# Mutational analysis of a nanobody designed against an iron-sulfur cluster assembly accessory protein

The target is an iron-sulfur cluster assembly accessory protein from Nitrososphaerota, possibly a single domain of it: MESFRITLTERAARKIKEYLASEGEGLALRVFIAGQGCCGYKYGMALDDEALEGDVVIHNNGVKIVVDKYSAQVLDNSEIDYIEDERGSGFTVKNPNEQSTCSCGGHHHALE

The starting nanobody, numbered sequentially along its chain, is: EVQLVESGGGLVQAGGSLRLSCVASGITEISGIMAWYRQPPGNERDWVATIIETKTFYADSVKGRFTVSRDNAKNTLYLQMNSLEPEDTATYYCWDVKYNIWGQGTLVTVSS

Co-folded model of the target and the binder:
């Protein structure tokens, strides 16, 4: 049985819940492939109030996550984390389906 | 084999508008997730916009001025560019995220 999985670390889930609380009810985290760079995929994350036909809906670590059927084909088993350090803060995606030769893979993103 | 061909570029005065088209061939249906990128002269490609089915996401620099739309019956992706500025000068590429294919690009030049 092939099941789509995406997981949030505790840090990521906490941060997303903060955004969800400030934006209102009924929102989910939408995760998608925004593009492709030299070090793997570029990821987009946004708060979304409406699912599309064919979306994969996942509940993980207290967060409702939606992934379009196209992005889901390459995001399986990915882990989303939130990093704060001297260089900045943001979400990172560890995607086992990427083929990256750079040491810089998994960089942070801002929501929106 | 899937191919993308951009068109509609040209020379336009600042404040003007252009509509770019990206026509796909070799498939019965364009991917539900597609993107526009641009490459200013002497610079790297920058993300412009992504469309996932009916939802659209834009880079901050173009939000409010550019609109992405699609016509699935014609296998065509559009980029409507309004209020053009000289900084919008670039070769514009469409990208099919699922198949990881790019078009050949169409040059847009915005004169002051």
């Amino acid at each position: 049985m092939e099941s789509f999985r995406i997981t949030l670390t505790e840090r990521a889930a906490r941060k997303i819940k903060e955004y969800l609380a400030s934006e209102g009810e009924g929102l989910a985290l939408r995760v998608f492939i925004a593009g492709q760079g030299c070090c793997g995929y570029k990821y987009g994350m946004a708060l979304d109030d409406e699912a599309l036909e064919g979306d994969v809906v996942i509940h993980n670590n207290g967060v409702k996550i939606v992934v379009d059927k196209y992005s889901a084909q390459v995001l399986d088993n990915s882990e989303i984390d939130y990093i704060e350090d001297e260089r900045g803060s943001g979400f990172t995606v560890k995607n086992p389906n990427e083929q990256s030769t750079c040491s810089c893979g998994g960089h942070h993103h801002a929501l929106e | 084999e899937v191919q993308l061909v951009e068109s509609g570029g040209g020379l336009v005065q600042a404040g003007g508008s252009l509509r770019l088209s990206c026509v796909a061939s070799g498939i019965t249906e364009i991917s539900g997730i597609m993107a526009w990128y641009r490459q200013p002269p002497g610079n790297e490609r920058d993300w412009v916009a992504t469309i996932i089915e009916t939802k659209t996401f834009y880079a901050d620099s173009v939000k409010g001025r550019f609109t992405v739309s699609r016509d699935n019956a014609k296998n065509t992706l559009y980029l409507q560019m309004n209020s053009l500025e000289p900084e919008d000068t670039a070769t514009y590429y469409c990208w099919d995220v699922k198949y990881n294919i790019w078009g050949q690009g169409t040059l847009v030049t915005v004169s002051s």

All structures are computed rather than measured, and every statement about binding is a prediction drawn from those models.

1. In the T50M variant, the predicted interaction with the target is weaker than in the starting design, which is the initial reference. Binder T50, in CDR2, rests against target F32 and hydrogen-bonds to the backbone of A34 on the same strand. Methionine is longer and has no hydroxyl, so it may fit poorly this close to the strand. The variant yields no reliable model of the complex, and the mutation is discarded.

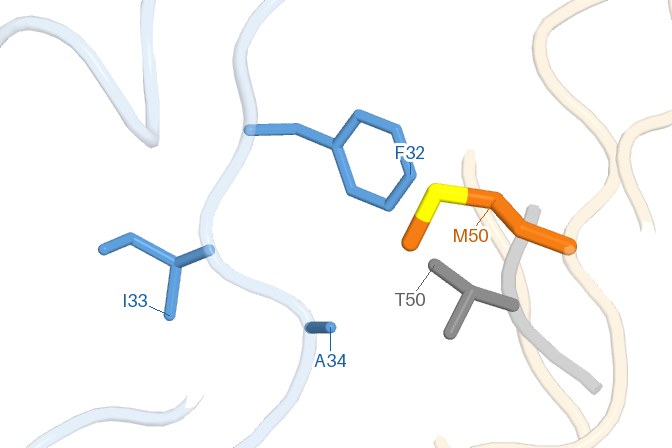
T50M near target F32, I33 and A34, with the old side chain in gray, the new one in orange and target residues in blue. These views use one predicted model apiece and draw its polar contacts as dashes; the text counts only contacts that most of the models share.

2. Carrying F57G, the binder is expected to attach less firmly than the reference. The ring of binder F57, in CDR2, lies across the target's strand residues R30, F32 and A46. Glycine leaves nothing to cover this patch, which probably accounts for the loss, although the variant cannot be placed on the target with any certainty. F57 stays.

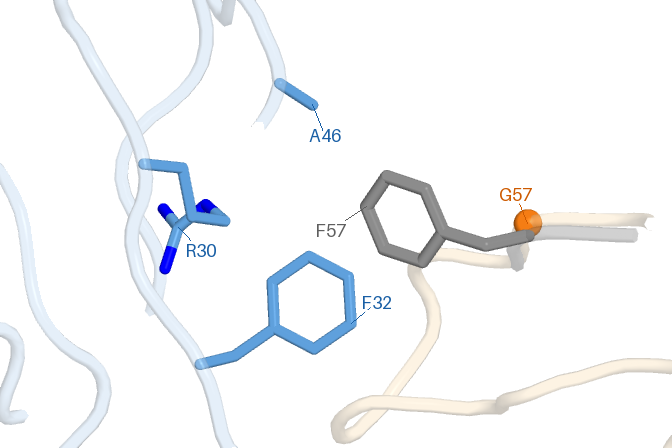
F57G with target R30, F32 and A46.

3. The calculations indicate that I33V is roughly neutral toward complex formation. At this CDR1 position, valine touches the target's helical Y70 just as isoleucine does. Binder Y37 and W95 gain contact with target A34, while binder T50 loses its hydrogen bond to that residue's backbone. The extra carbon of isoleucine seems to contribute little, and the reference is unchanged.

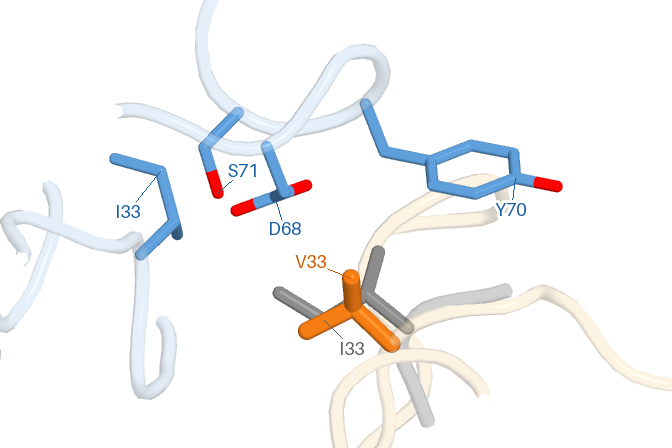
Binder mutation I33V with target I33, D68, Y70 and S71.

4. N100K strengthens predicted binding to the target. In CDR3, binder N100 hydrogen-bonds to target Q36, whereas lysine both lies against target Y41 and hydrogen-bonds to it. A long, flexible side chain can offer an aromatic residue a nonpolar stem as well as a polar tip, which may explain the gain. This variant becomes the reference.

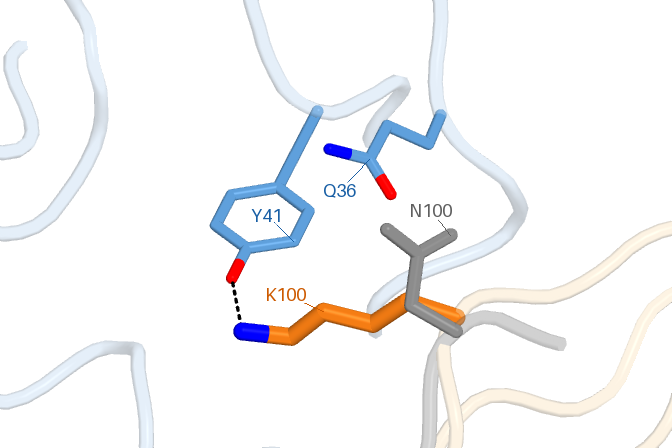
N100K with target Q36 and Y41.

5. In the G32S variant, the modelled interaction is weakened. Binder G32, in CDR1, only grazes target Y70, and the serine variant has no dependable pose to compare with it. So slight a contact does not explain the result. Glycine may permit a loop conformation that other residues adopt less easily, and it is retained.

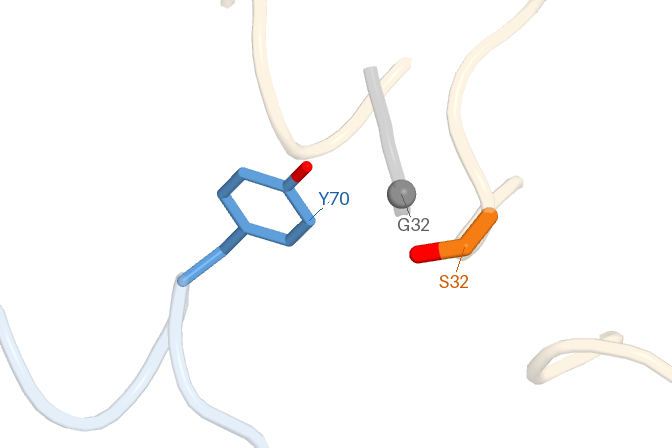
G32S beside target Y70.

6. With K55A, the binder is predicted to hold the target less firmly. Binder K55, in CDR2, runs along target D48, E50 and L52 and forms a salt bridge with D48. Alanine has neither the reach nor the positive charge that suits this acidic stretch. Either loss could matter, and without a trustworthy model of the variant they cannot be separated. K55 is kept.

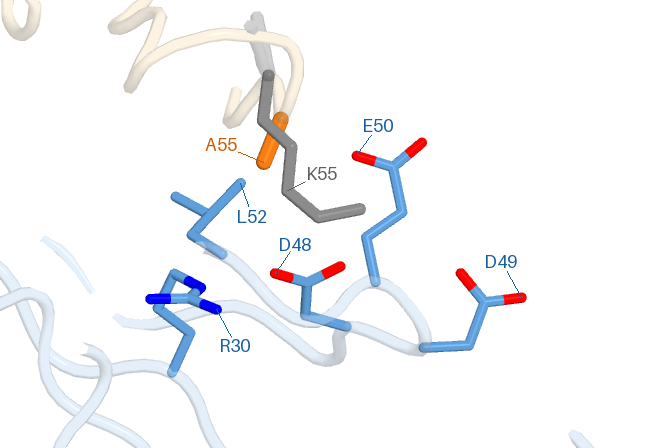
K55A with target R30, D48, D49, E50 and L52.

7. According to the calculations, T50R strongly disfavors complex formation. In the current reference, binder T50 sits against target F32; with arginine, no convincing pose emerges. Methionine and arginine are both much longer than threonine, which suggests that space here is limited. Burying a charge beside a phenyl ring could add to the cost. Threonine remains.

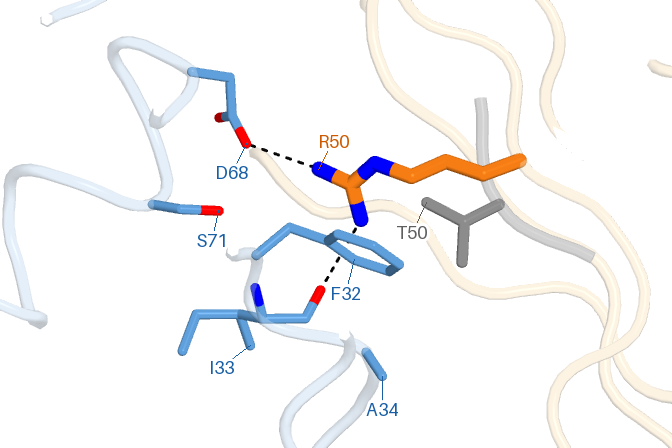
T50R with target F32, I33, A34, D68 and S71.

8. V97L greatly strengthens computed binding. Binder V97, in CDR3, touches target I33, and leucine keeps that contact while extending to target Y41. The longer aliphatic side chain plausibly fills the space between these hydrophobic residues more completely. Elsewhere, binder W102 meets target Q36, and binder K55 comes against the like-charged target R30. Hydrogen bonds from binder Y37 to the target G35 backbone and from binder K100 to target Y41 disappear, so the added packing appears to outweigh some polar losses. V97L joins N100K in the reference.

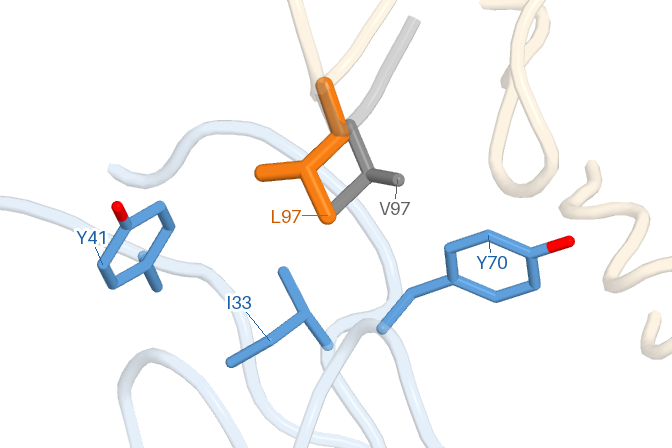
V97L with target I33, Y41 and Y70.

9. In the F57M variant, the predicted interaction is weakened. Of the target residues R30, F32 and A46 covered by phenylalanine, methionine reaches only F32. New contacts from the binder framework, Y37 with target A34 and W47 with target F32, do not make up the difference. Hydrophobicity alone thus seems insufficient, and the broad, flat shape of the phenyl ring probably matters. The mutation is dropped.

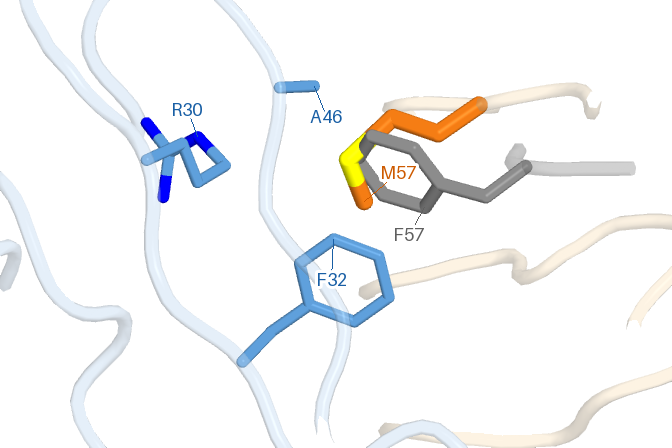
F57M with target R30, F32 and A46.

10. Carrying G32P, the binder is expected to attach less firmly. Proline makes fuller contact with target Y70 than glycine does, binder Y37 gains packing on target A34 and a hydrogen bond to the G35 backbone, and binder K55 is no longer close to the positive charge of target R30. These changes look favorable and do not account for the outcome. Since serine also does worse, CDR1 may need the backbone freedom of G32, which stays in place.

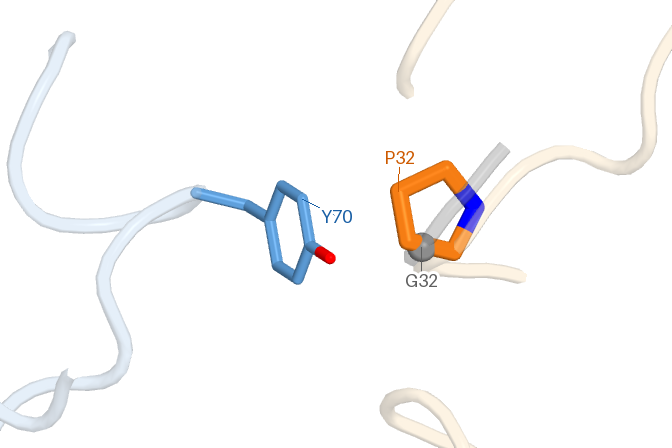
G32P beside target Y70.

11. The calculations indicate that E53P favors complex formation. Binder E53, in CDR2, touches target L52 and Y70 and hydrogen-bonds to the latter; proline keeps only the L52 contact, and the pose shifts. Binder T54 now meets target L52 and hydrogen-bonds to D48, while binder I33 moves from target Y70 to F32. Binder W47 and I52 leave target A34 and D68, respectively. Proline may stiffen the loop in a useful shape, and it removes a negative charge near an acidic surface, but neither effect can be separated from the repositioning. E53P is added to the reference.

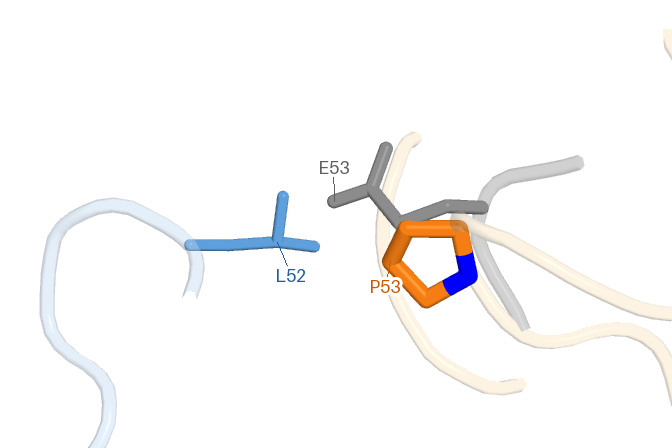
E53P beside target L52, with the old binder overlaid on the new pose.

12. T54H leaves predicted binding essentially unchanged. Histidine preserves this CDR2 position's contact with target L52 but loses the hydrogen bond to D48. In CDR1, binder S31 gains a hydrogen bond to target Y70, and binder I33 trades target F32 for Y70 and S71. Binder Y37 and P53 lose contact with target Q36 and L52, respectively. The gains and losses apparently balance, and T54 is retained.

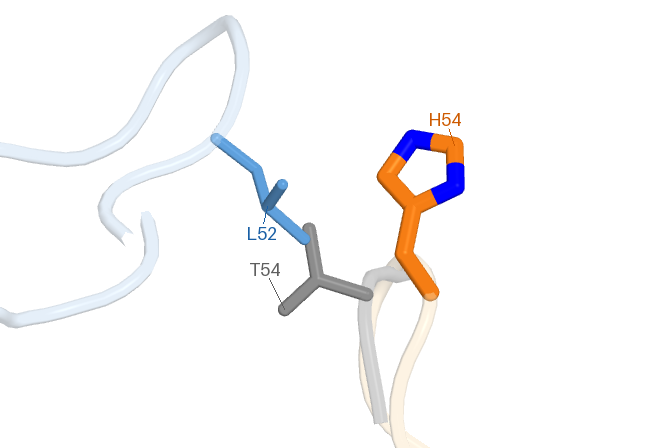
T54H beside target L52, with the old binder overlaid on the new pose.

13. In the K100Y variant, the computed interaction is weakened. Binder K100 by now only brushes target Y41 and V74, whereas tyrosine settles against target Q36 and Y41. At the same time, binder Y37 loses its own contact with Q36. The rigid ring may compete with existing packing, although the contacts give no clear explanation. Lysine stays.

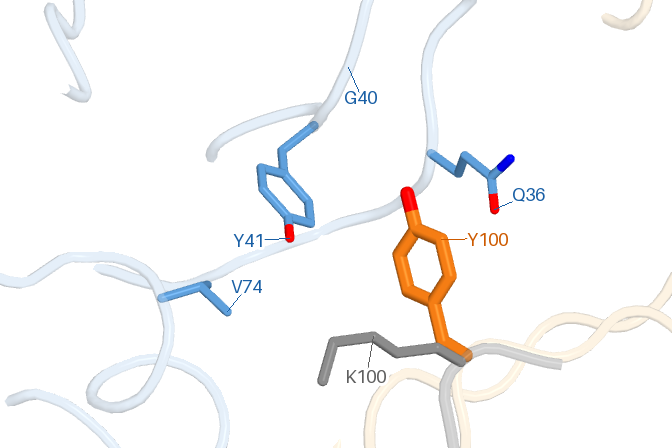
K100Y with target Q36, G40, Y41 and V74.

14. With K98N, the binder is predicted to attach less firmly. Binder K98, in CDR3, lies against target Y70 and hydrogen-bonds to it. Asparagine still touches the tyrosine but forms no such bond, perhaps because it is too short to position its polar group. The reference keeps K98.

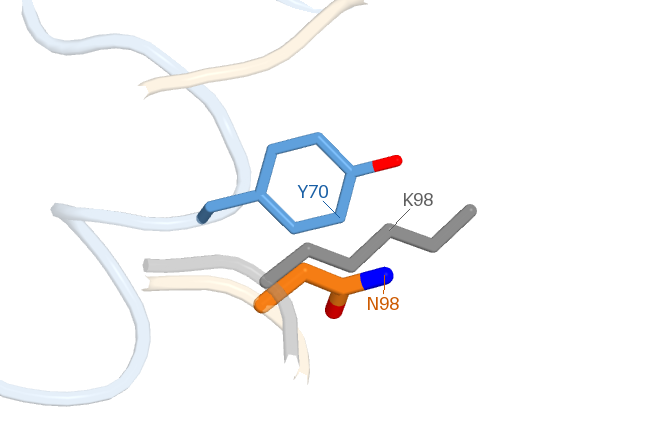
K98N beside target Y70.

15. The calculations indicate that I33N favors complex formation. Binder I33 rests on target F32 in the reference. Asparagine gives up that contact and instead hydrogen-bonds to the backbone of target I33 and to target D68 and S71. Its amide can both donate and accept hydrogen bonds, so it probably satisfies polar groups where strand, loop and helix meet, which neither isoleucine nor valine can do. This variant becomes the reference.

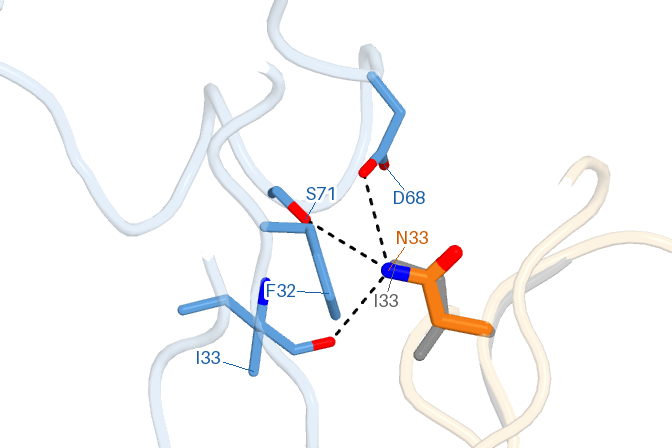
Binder mutation I33N with target F32, I33, D68 and S71.

16. F57Y greatly weakens predicted binding. Tyrosine keeps the contacts of phenylalanine with target F32 and A46 and adds one with target E112. Binder K55 regains a salt bridge with target D48, and binder L97 returns to target Y41. However, binder P53 leaves target L52, and binder T54 loses both its hydrogen bond to target D48 and its contact with E50. The added hydroxyl may unsettle CDR2, though these changes hardly explain so large a decline. The mutation is not adopted.

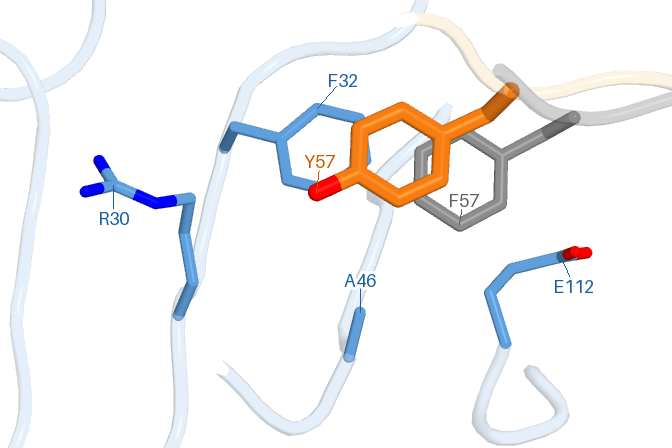
F57Y with target R30, F32, A46 and E112.

The best design combines I33N+E53P+V97L+N100K. It is predicted to bind far more strongly than the starting nanobody, and its interface is modelled with confidence. Its sequence is: EVQLVESGGGLVQAGGSLRLSCVASGITEISGNMAWYRQPPGNERDWVATIIPTKTFYADSVKGRFTVSRDNAKNTLYLQMNSLEPEDTATYYCWDLKYKIWGQGTLVTVSS

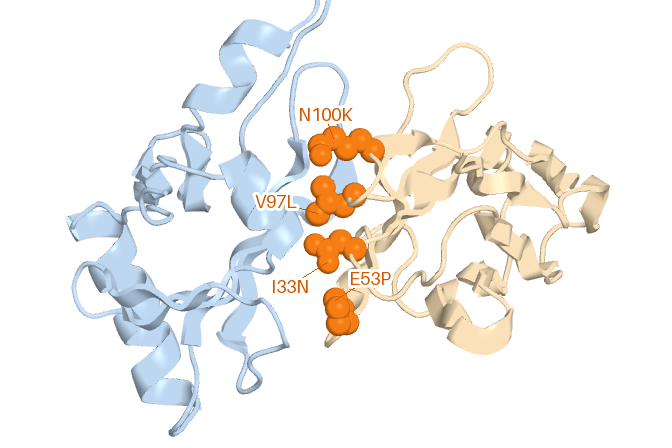
The final complex, with the target in pale blue, the binder in pale orange and the side chains that differ from the start as orange spheres.

The predictions favor a binder that covers the target strand from F32 to Q36 with closely fitted side chains. Binder I52 and F57 lie over target F32, with F57 extending to A46, and position 57 does best with a plain phenyl ring. Position 50 favors a compact threonine, which hydrogen-bonds to the target A34 backbone. Binder Y37 and W95 cover target G35 and Q36, and W47 meets K42, although these residues were never varied. Leucine at binder position 97 gives the largest predicted gain and finally rests against target I33, Y70 and S71.

Around this core, the models favor an amide at binder position 33, facing the target I33 backbone, D68 and S71. They also favor proline at 53 against target L52, lysine at 55 beside target D48, and lysine at 98 on target Y70. Lysine is preferred at 100 despite its slight eventual contact, while 54 accepts threonine or histidine. The changes to avoid are long side chains at 50, replacement of G32 or F57, shortening of K55 or K98, and tyrosine at 100. Added contact alone does not ensure a better prediction against this target.